The target was a globin from Rhodomicrobium.

Target sequence: MTYLNKIGGSQTVDRIIEEFFKRMDALPEARAVRDLHREDLAQTKGVMKRYFSEWLNRPAGIATPLGQSGLASRHATMPIGATERDAWMQCMREALHAVVTDEQIRSELEERLYQLADHLRNDEEK

Starting minibinder sequence: STPKQRKQEQEIIDEAIAGLEEILKDPELSEKQKDFIRRGIAQIKKVGDPTAVANILRFVAFVLGTEAVFDVAFNFEDKLEEIRRQ

Co-folded model of the target and the binder:
């Protein structure tokens, strides 16, 4: 069974993406990531719905790299990368909580998304 | 992985970077979108690990929501899967 089928199919993805962008519009802390998008989100939502579904329909299997130690962290003065990553994840977590009621399925999807987000960070992790 | 596989992996990493650099030429992208792609390229060059590269490509695609970046990400993943099945 694909992960897409586990969460209820593409209809569930459609709802997640709608809630995700609704929060991106509404949250002041999401402004940096919202500014990466056009004023009219219709085309962006269509692309996201299609590719999010495709991603969840693919077999799992790509391993993640080793994490970094806390000592290697540095305070970043370039917040755009970290701000965008964190805002993206906040909007997505809130969308998942609004749409996916099964706590275990929601937690599993959050973990998959967090692993992706952890790899795109600024220099604070050096 | 074998030395042959490591060479193939580096080749597809270089190809993905070139794909993103071609996307940077698109006048329809905003400067903020291009800067985000540039940060993705820089991170890909730092990590060097093909699994990490796949994750970075996919996340950049998810953040931007642009078809061209998704196509680079999925093409990379497909090629990496082929290499690993050898």

All structures and effects on binding described here were predicted by computer rather than measured.

## Mutant 1: T51S+E67S

T51S+E67S left predicted affinity about the same as in the starting sequence, which remained the working design. In binder helix 3, Ser51 lost threonine's hydrogen bond to the backbone of target Ala63. In helix 4, Ser67 still lay against target Tyr51 but gave up a salt bridge to Arg50. Neither polar link seemed essential.

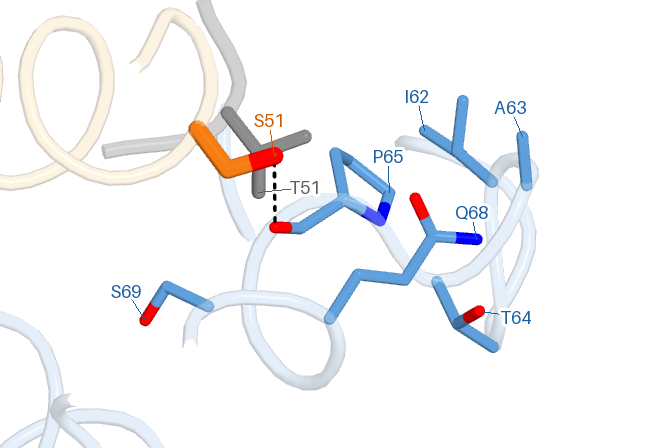
T51S near target Ala63, Gln68 and Ser69, with the old side chain gray, the new one orange and target residues blue. The close-ups each come from a single predicted structure, whose polar contacts are dashed; some don't hold up in repeat predictions, and the text doesn't count them.

## Mutant 2: K46R

K46R was predicted to bind about equally well and was not kept. Lys46, in binder helix 2, had only grazed target Asp123, and the equally charged arginine found no lasting partner.

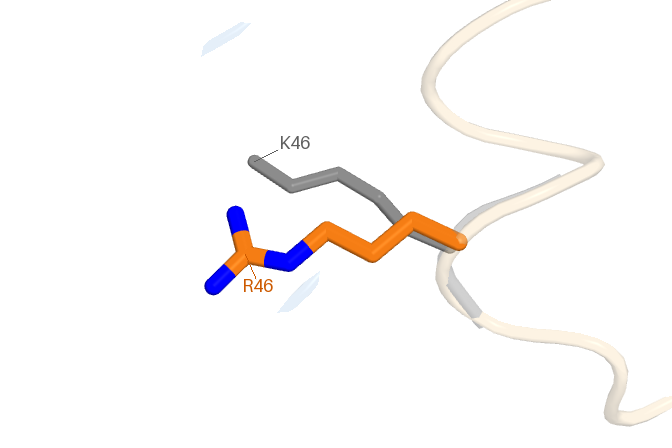
K46R, with the old binder overlaid on the new pose and no target residue near enough to draw.

## Mutant 3: D49E

D49E made no appreciable difference to predicted binding and was set aside. The longer side chain let this loop residue reach target Ala72, and binder Asn55 gained a hydrogen bond to target His119, but neither addition brought an evident benefit.

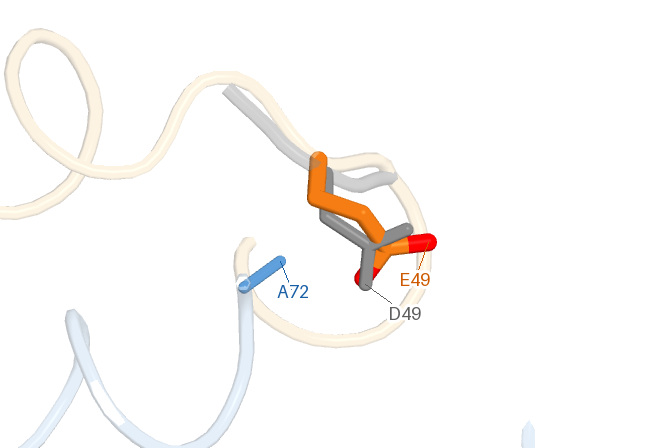
D49E beside target Ala72, with the old binder overlaid on the new pose.

## Mutant 4: Q43D+G65I

Q43D+G65I was predicted to strengthen binding and became the working design. Position 43, in binder helix 2, stayed at the fringe of the interface near target His119. In the loop after helix 3, Gly65 had merely brushed target Thr44, Val47 and Met48, whereas Ile65 nestled against them and reached Phe21 and His37. Filling this largely hydrophobic pocket was the likely source of the gain, although neither mutation was tested alone.

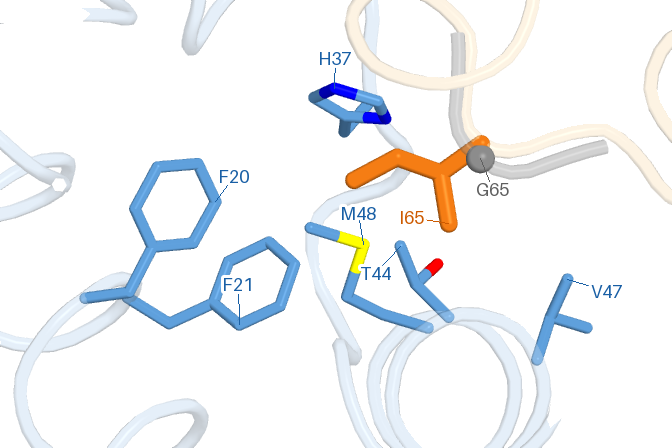
G65I among target Phe21, His37, Thr44, Val47 and Met48.

## Mutant 5: F62M

F62M was predicted to bind worse than the new working design and was rejected. Phe62, in binder helix 3, had sat among target Met48, Phe52, Trp55, Trp88 and Leu116. Methionine kept the aromatic neighbors and the backbone hydrogen bond to Trp88 but lost Met48 and Leu116. A flexible chain apparently filled this broad pocket less well than a ring.

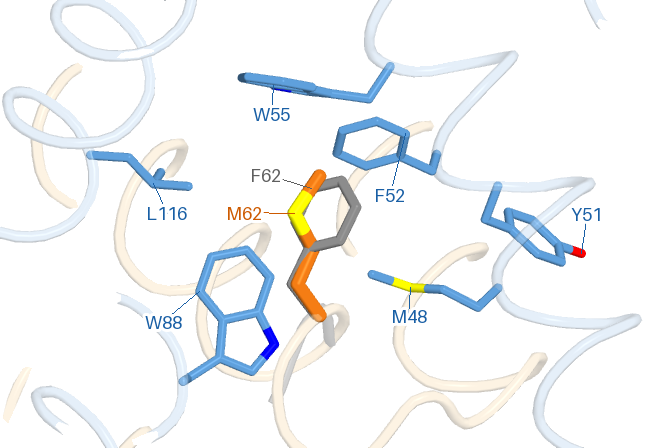
F62M among target Met48, Phe52, Trp55, Trp88 and Leu116.

## Mutant 6: F62D+E77D

Predicted affinity decreased with F62D+E77D, and the pair was dropped. Binder Asp62 retained only its contacts with target Trp88, and placing a charge in nonpolar surroundings is generally costly. In helix 4, shortening Glu77 broke a salt bridge to target Arg58. Either mutation could have contributed.

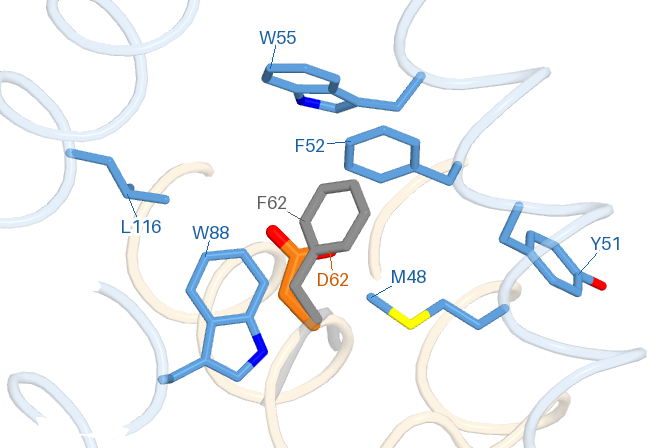
F62D with target Phe52, Trp55 and Trp88.

## Mutant 7: F59W

F59W had essentially no effect on predicted affinity and was not adopted. Like phenylalanine, the larger ring in binder helix 3 met target Arg85, Trp88 and Ala117, but it lost Leu116 and Leu120. The site seemed to tolerate either aromatic residue.

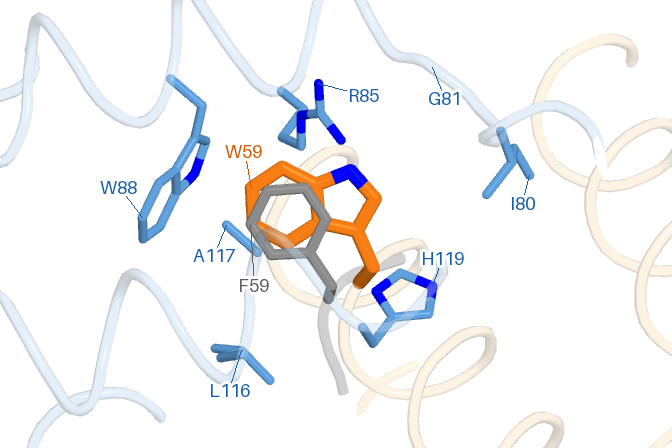
F59W near target Arg85, Trp88, Leu116 and Ala117.

## Mutant 8: L80I

L80I was predicted to bind much as before, so leucine stayed. Both isomers, in binder helix 4, rested against target Ile62. New hydrogen bonds from binder Phe74 and Glu81 to target Arg58 and Ile62, respectively, gave no apparent advantage.

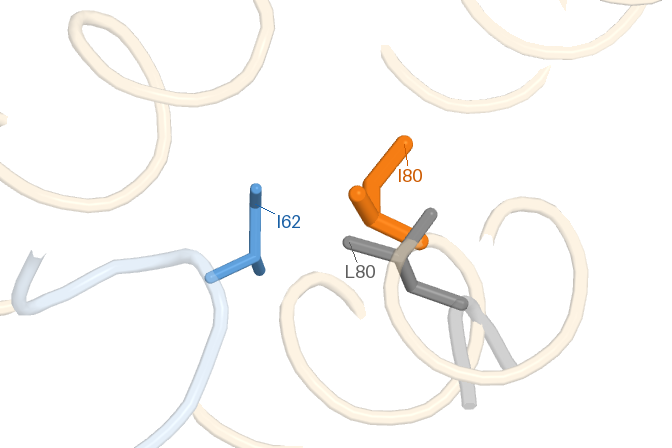
L80I beside target Ile62.

## Mutant 9: V63T

V63T was predicted neither to strengthen nor to weaken binding and was not retained. At this position in binder helix 3, threonine lost valine's contact with target Trp88 but preserved the backbone hydrogen bond to His37, which may explain the tolerance.

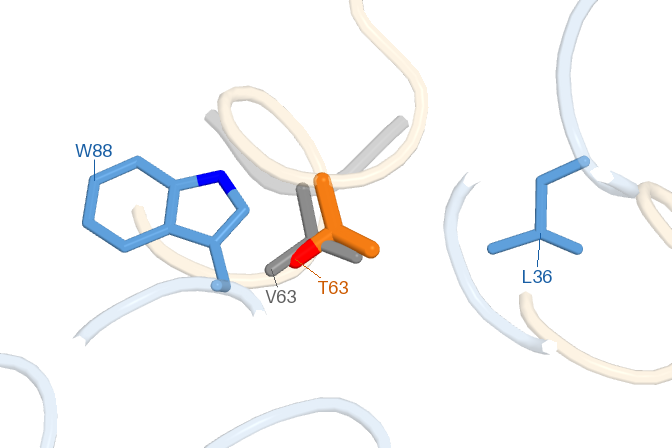
V63T near target Leu36 and Trp88.

## Mutant 10: D43L+I65G

D43L+I65G was predicted to destabilize the complex and was discarded. Binder Leu43 reached target Ala76, while the return to Gly65 vacated the pocket around target Phe21 and Met48. The binder shifted, and its Glu77 lost the salt bridge to target Arg58. This supported a role for Ile65, though again without isolating it.

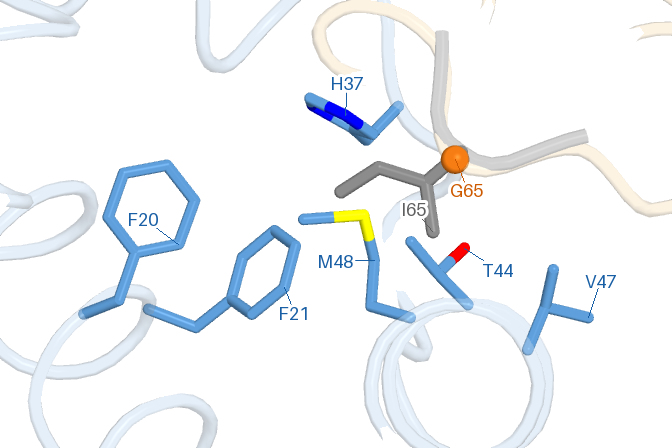
I65G among target Phe21, His37, Thr44, Val47 and Met48.

## Mutant 11: F36D+L64F

F36D+L64F was predicted to bind far worse and was rejected. Phe36, in binder helix 2, had leaned on target Glu84, so aspartate brought like charges together. In helix 3, Leu64 had fitted against target Leu36, whereas Phe64 only skimmed His37. The binder also moved on the target. Charge repulsion, a poorly fitting ring or both could have been responsible.

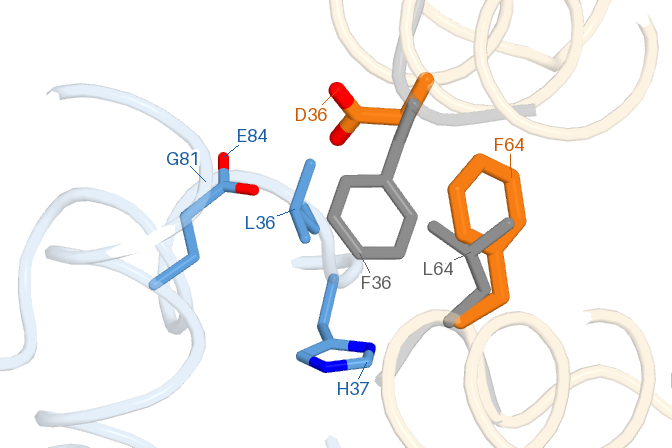
F36D+L64F with target Leu36, His37 and Glu84.

## Mutant 12: L64F+F70Y

L64F+F70Y sharply decreased predicted affinity and was also rejected. Binder Phe64 hardly met target Leu36, while Tyr70 in helix 4 kept phenylalanine's contacts with target Val47 and Tyr51. Elsewhere, binder Phe62 lost target Met48, and binder Phe74 lost target Trp55. Its presence in both large losses made L64F the main suspect, but a cost from the tyrosine hydroxyl could not be excluded.

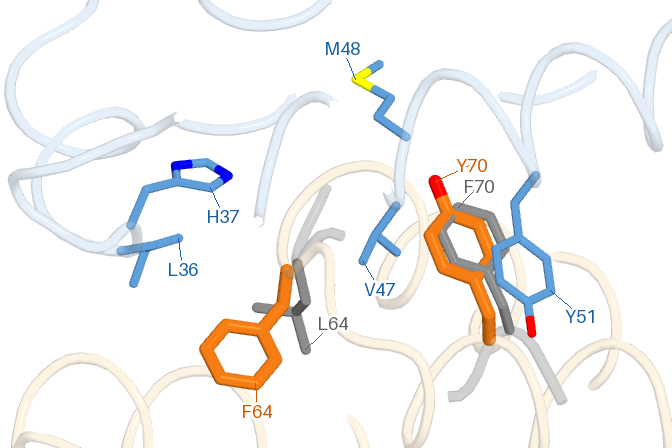
L64F+F70Y with target Leu36, His37, Val47 and Tyr51.

## Mutant 13: T51M

With T51M, predicted binding was about unchanged, and threonine was kept. The binder residue traded contact with target Ala63 for Ile62. Together with the earlier serine, this suggested a permissive position.

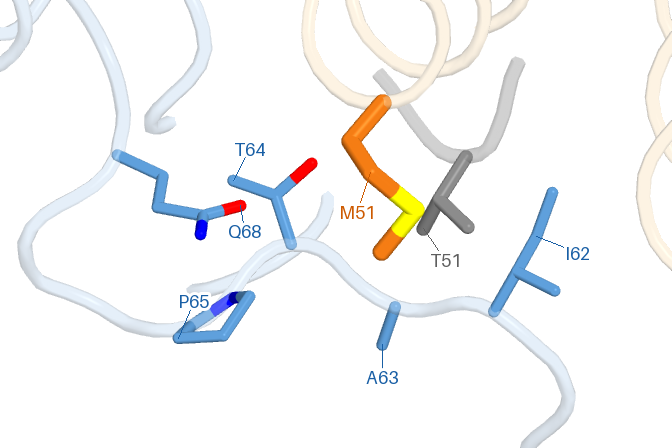
T51M near target Ile62 and Ala63.

## Mutant 14: L80Y

L80Y left predicted affinity level and was not carried forward. Tyrosine touched target Ile62 just as leucine and isoleucine had, so the extra bulk apparently found nothing more to grip.

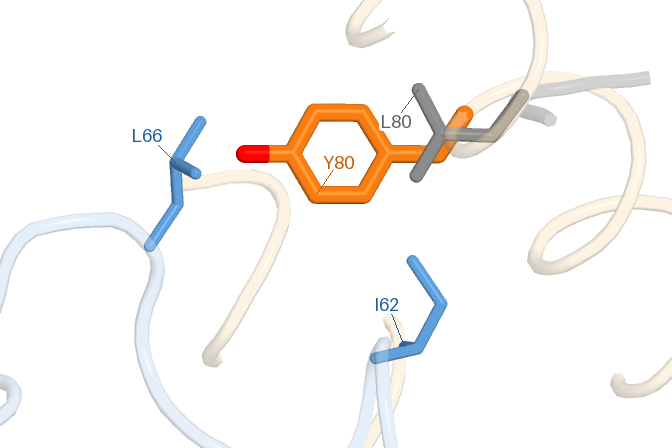
L80Y beside target Ile62 and Leu66.

## Mutant 15: K46E+T66L

K46E+T66L was predicted to weaken binding greatly and was discarded. Binder Lys46 had lacked a stable partner, and loop residue Thr66 had only grazed target Val47. The mutant could not be placed reliably on the target, so contacts did not explain the loss.

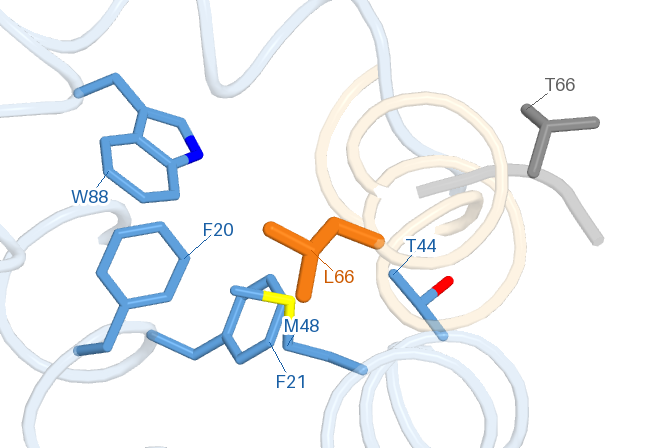
T66L overlaid on the working design's pose, near target Phe21, Thr44 and Met48.

## Mutant 16: A52L+F62D

A52L+F62D was predicted to destabilize the complex severely and was dropped. In binder helix 3, Ala52 had touched target His119, whereas Leu52 met His75 in a shifted pose. Asp62 again held only target Trp88. Every mutant lacking Phe62 had fared worse, pointing to a need for its ring, though the bulkier Leu52 may have added to this loss.

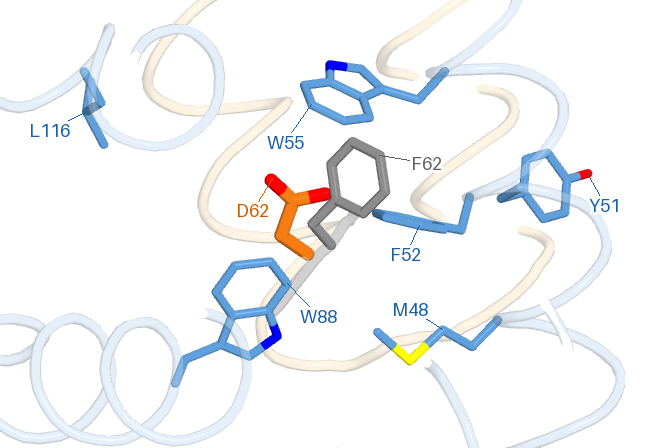
F62D with target Met48, Trp55, Trp88 and Leu116.

## Mutant 17: D43G+K46M

D43G+K46M was predicted to bind about as well as the working design and did not replace it. Binder Gly43 brushed target Ile80 instead of His119 and Leu120, and Met46 gained a contact with target Met78. Asp43 thus seemed dispensable, further favoring Ile65 as the source of the earlier gain.

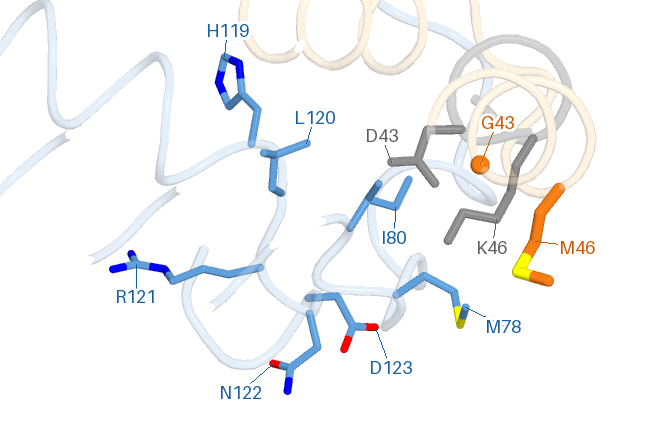
D43G+K46M near target Met78, Ile80, His119 and Leu120.

## Mutant 18: R58M

R58M increased predicted affinity and was added to the working design. The binder's Arg58, in helix 3, had lain against target Trp55 and Leu116, with its positive charge close to the target's own Arg58 and Arg112. Methionine kept the same packing without the charge, so the gain probably came from relieving repulsion.

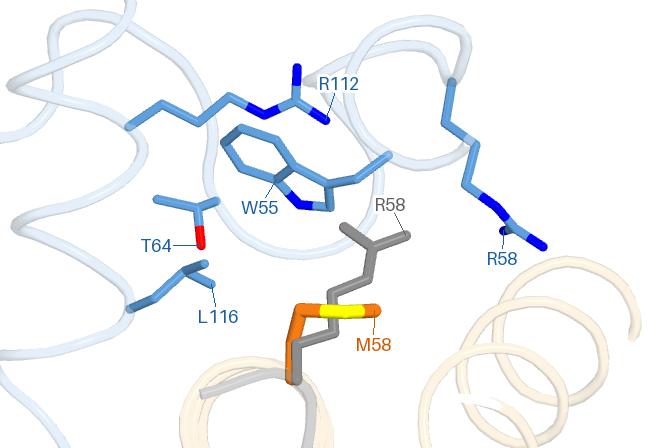
R58M among target Trp55, Arg58, Arg112 and Leu116.

## The final design

The best design carried Q43D+R58M+G65I and was predicted to bind far better than the starting minibinder.

Final sequence: STPKQRKQEQEIIDEAIAGLEEILKDPELSEKQKDFIRRGIADIKKVGDPTAVANILMFVAFVLITEAVFDVAFNFEDKLEEIRRQ

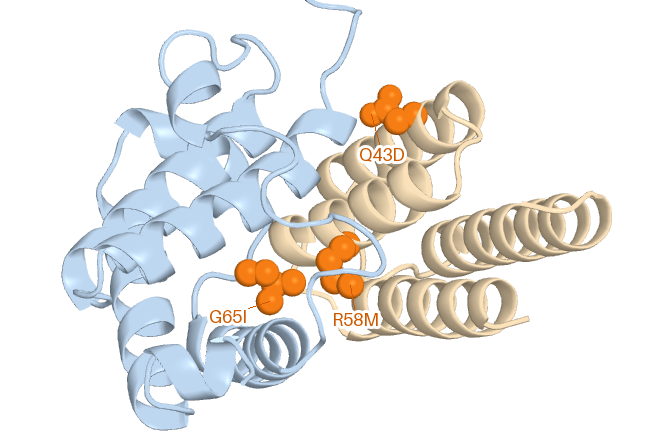
The final complex, with the target pale blue, the binder pale orange and the side chains changed by Q43D+R58M+G65I as orange spheres.

Against this globin, the predictions favored a closely fitted hydrophobic center. On the binder, that meant phenylalanine at 62 for the pocket lined by target Phe52, Trp55 and Trp88, an uncharged methionine at 58, and probably isoleucine at 65 and leucine at 64. Either phenylalanine or tryptophan served at 59. Binder Phe36, Phe70 and Phe74 extended the packing, and salt bridges to target Asp35, Glu84, Arg50 and Arg58 bordered it, though their individual worth was not established.

The predictions argued against losing the ring at binder position 62 or placing a positive charge at 58. Less certainly, since they were tested only in pairs, they disfavored glycine at 65, phenylalanine at 64, aspartate at 36 and the combination K46E+T66L. Peripheral binder positions 49, 51 and 80 accepted substitutions but offered no predicted gain.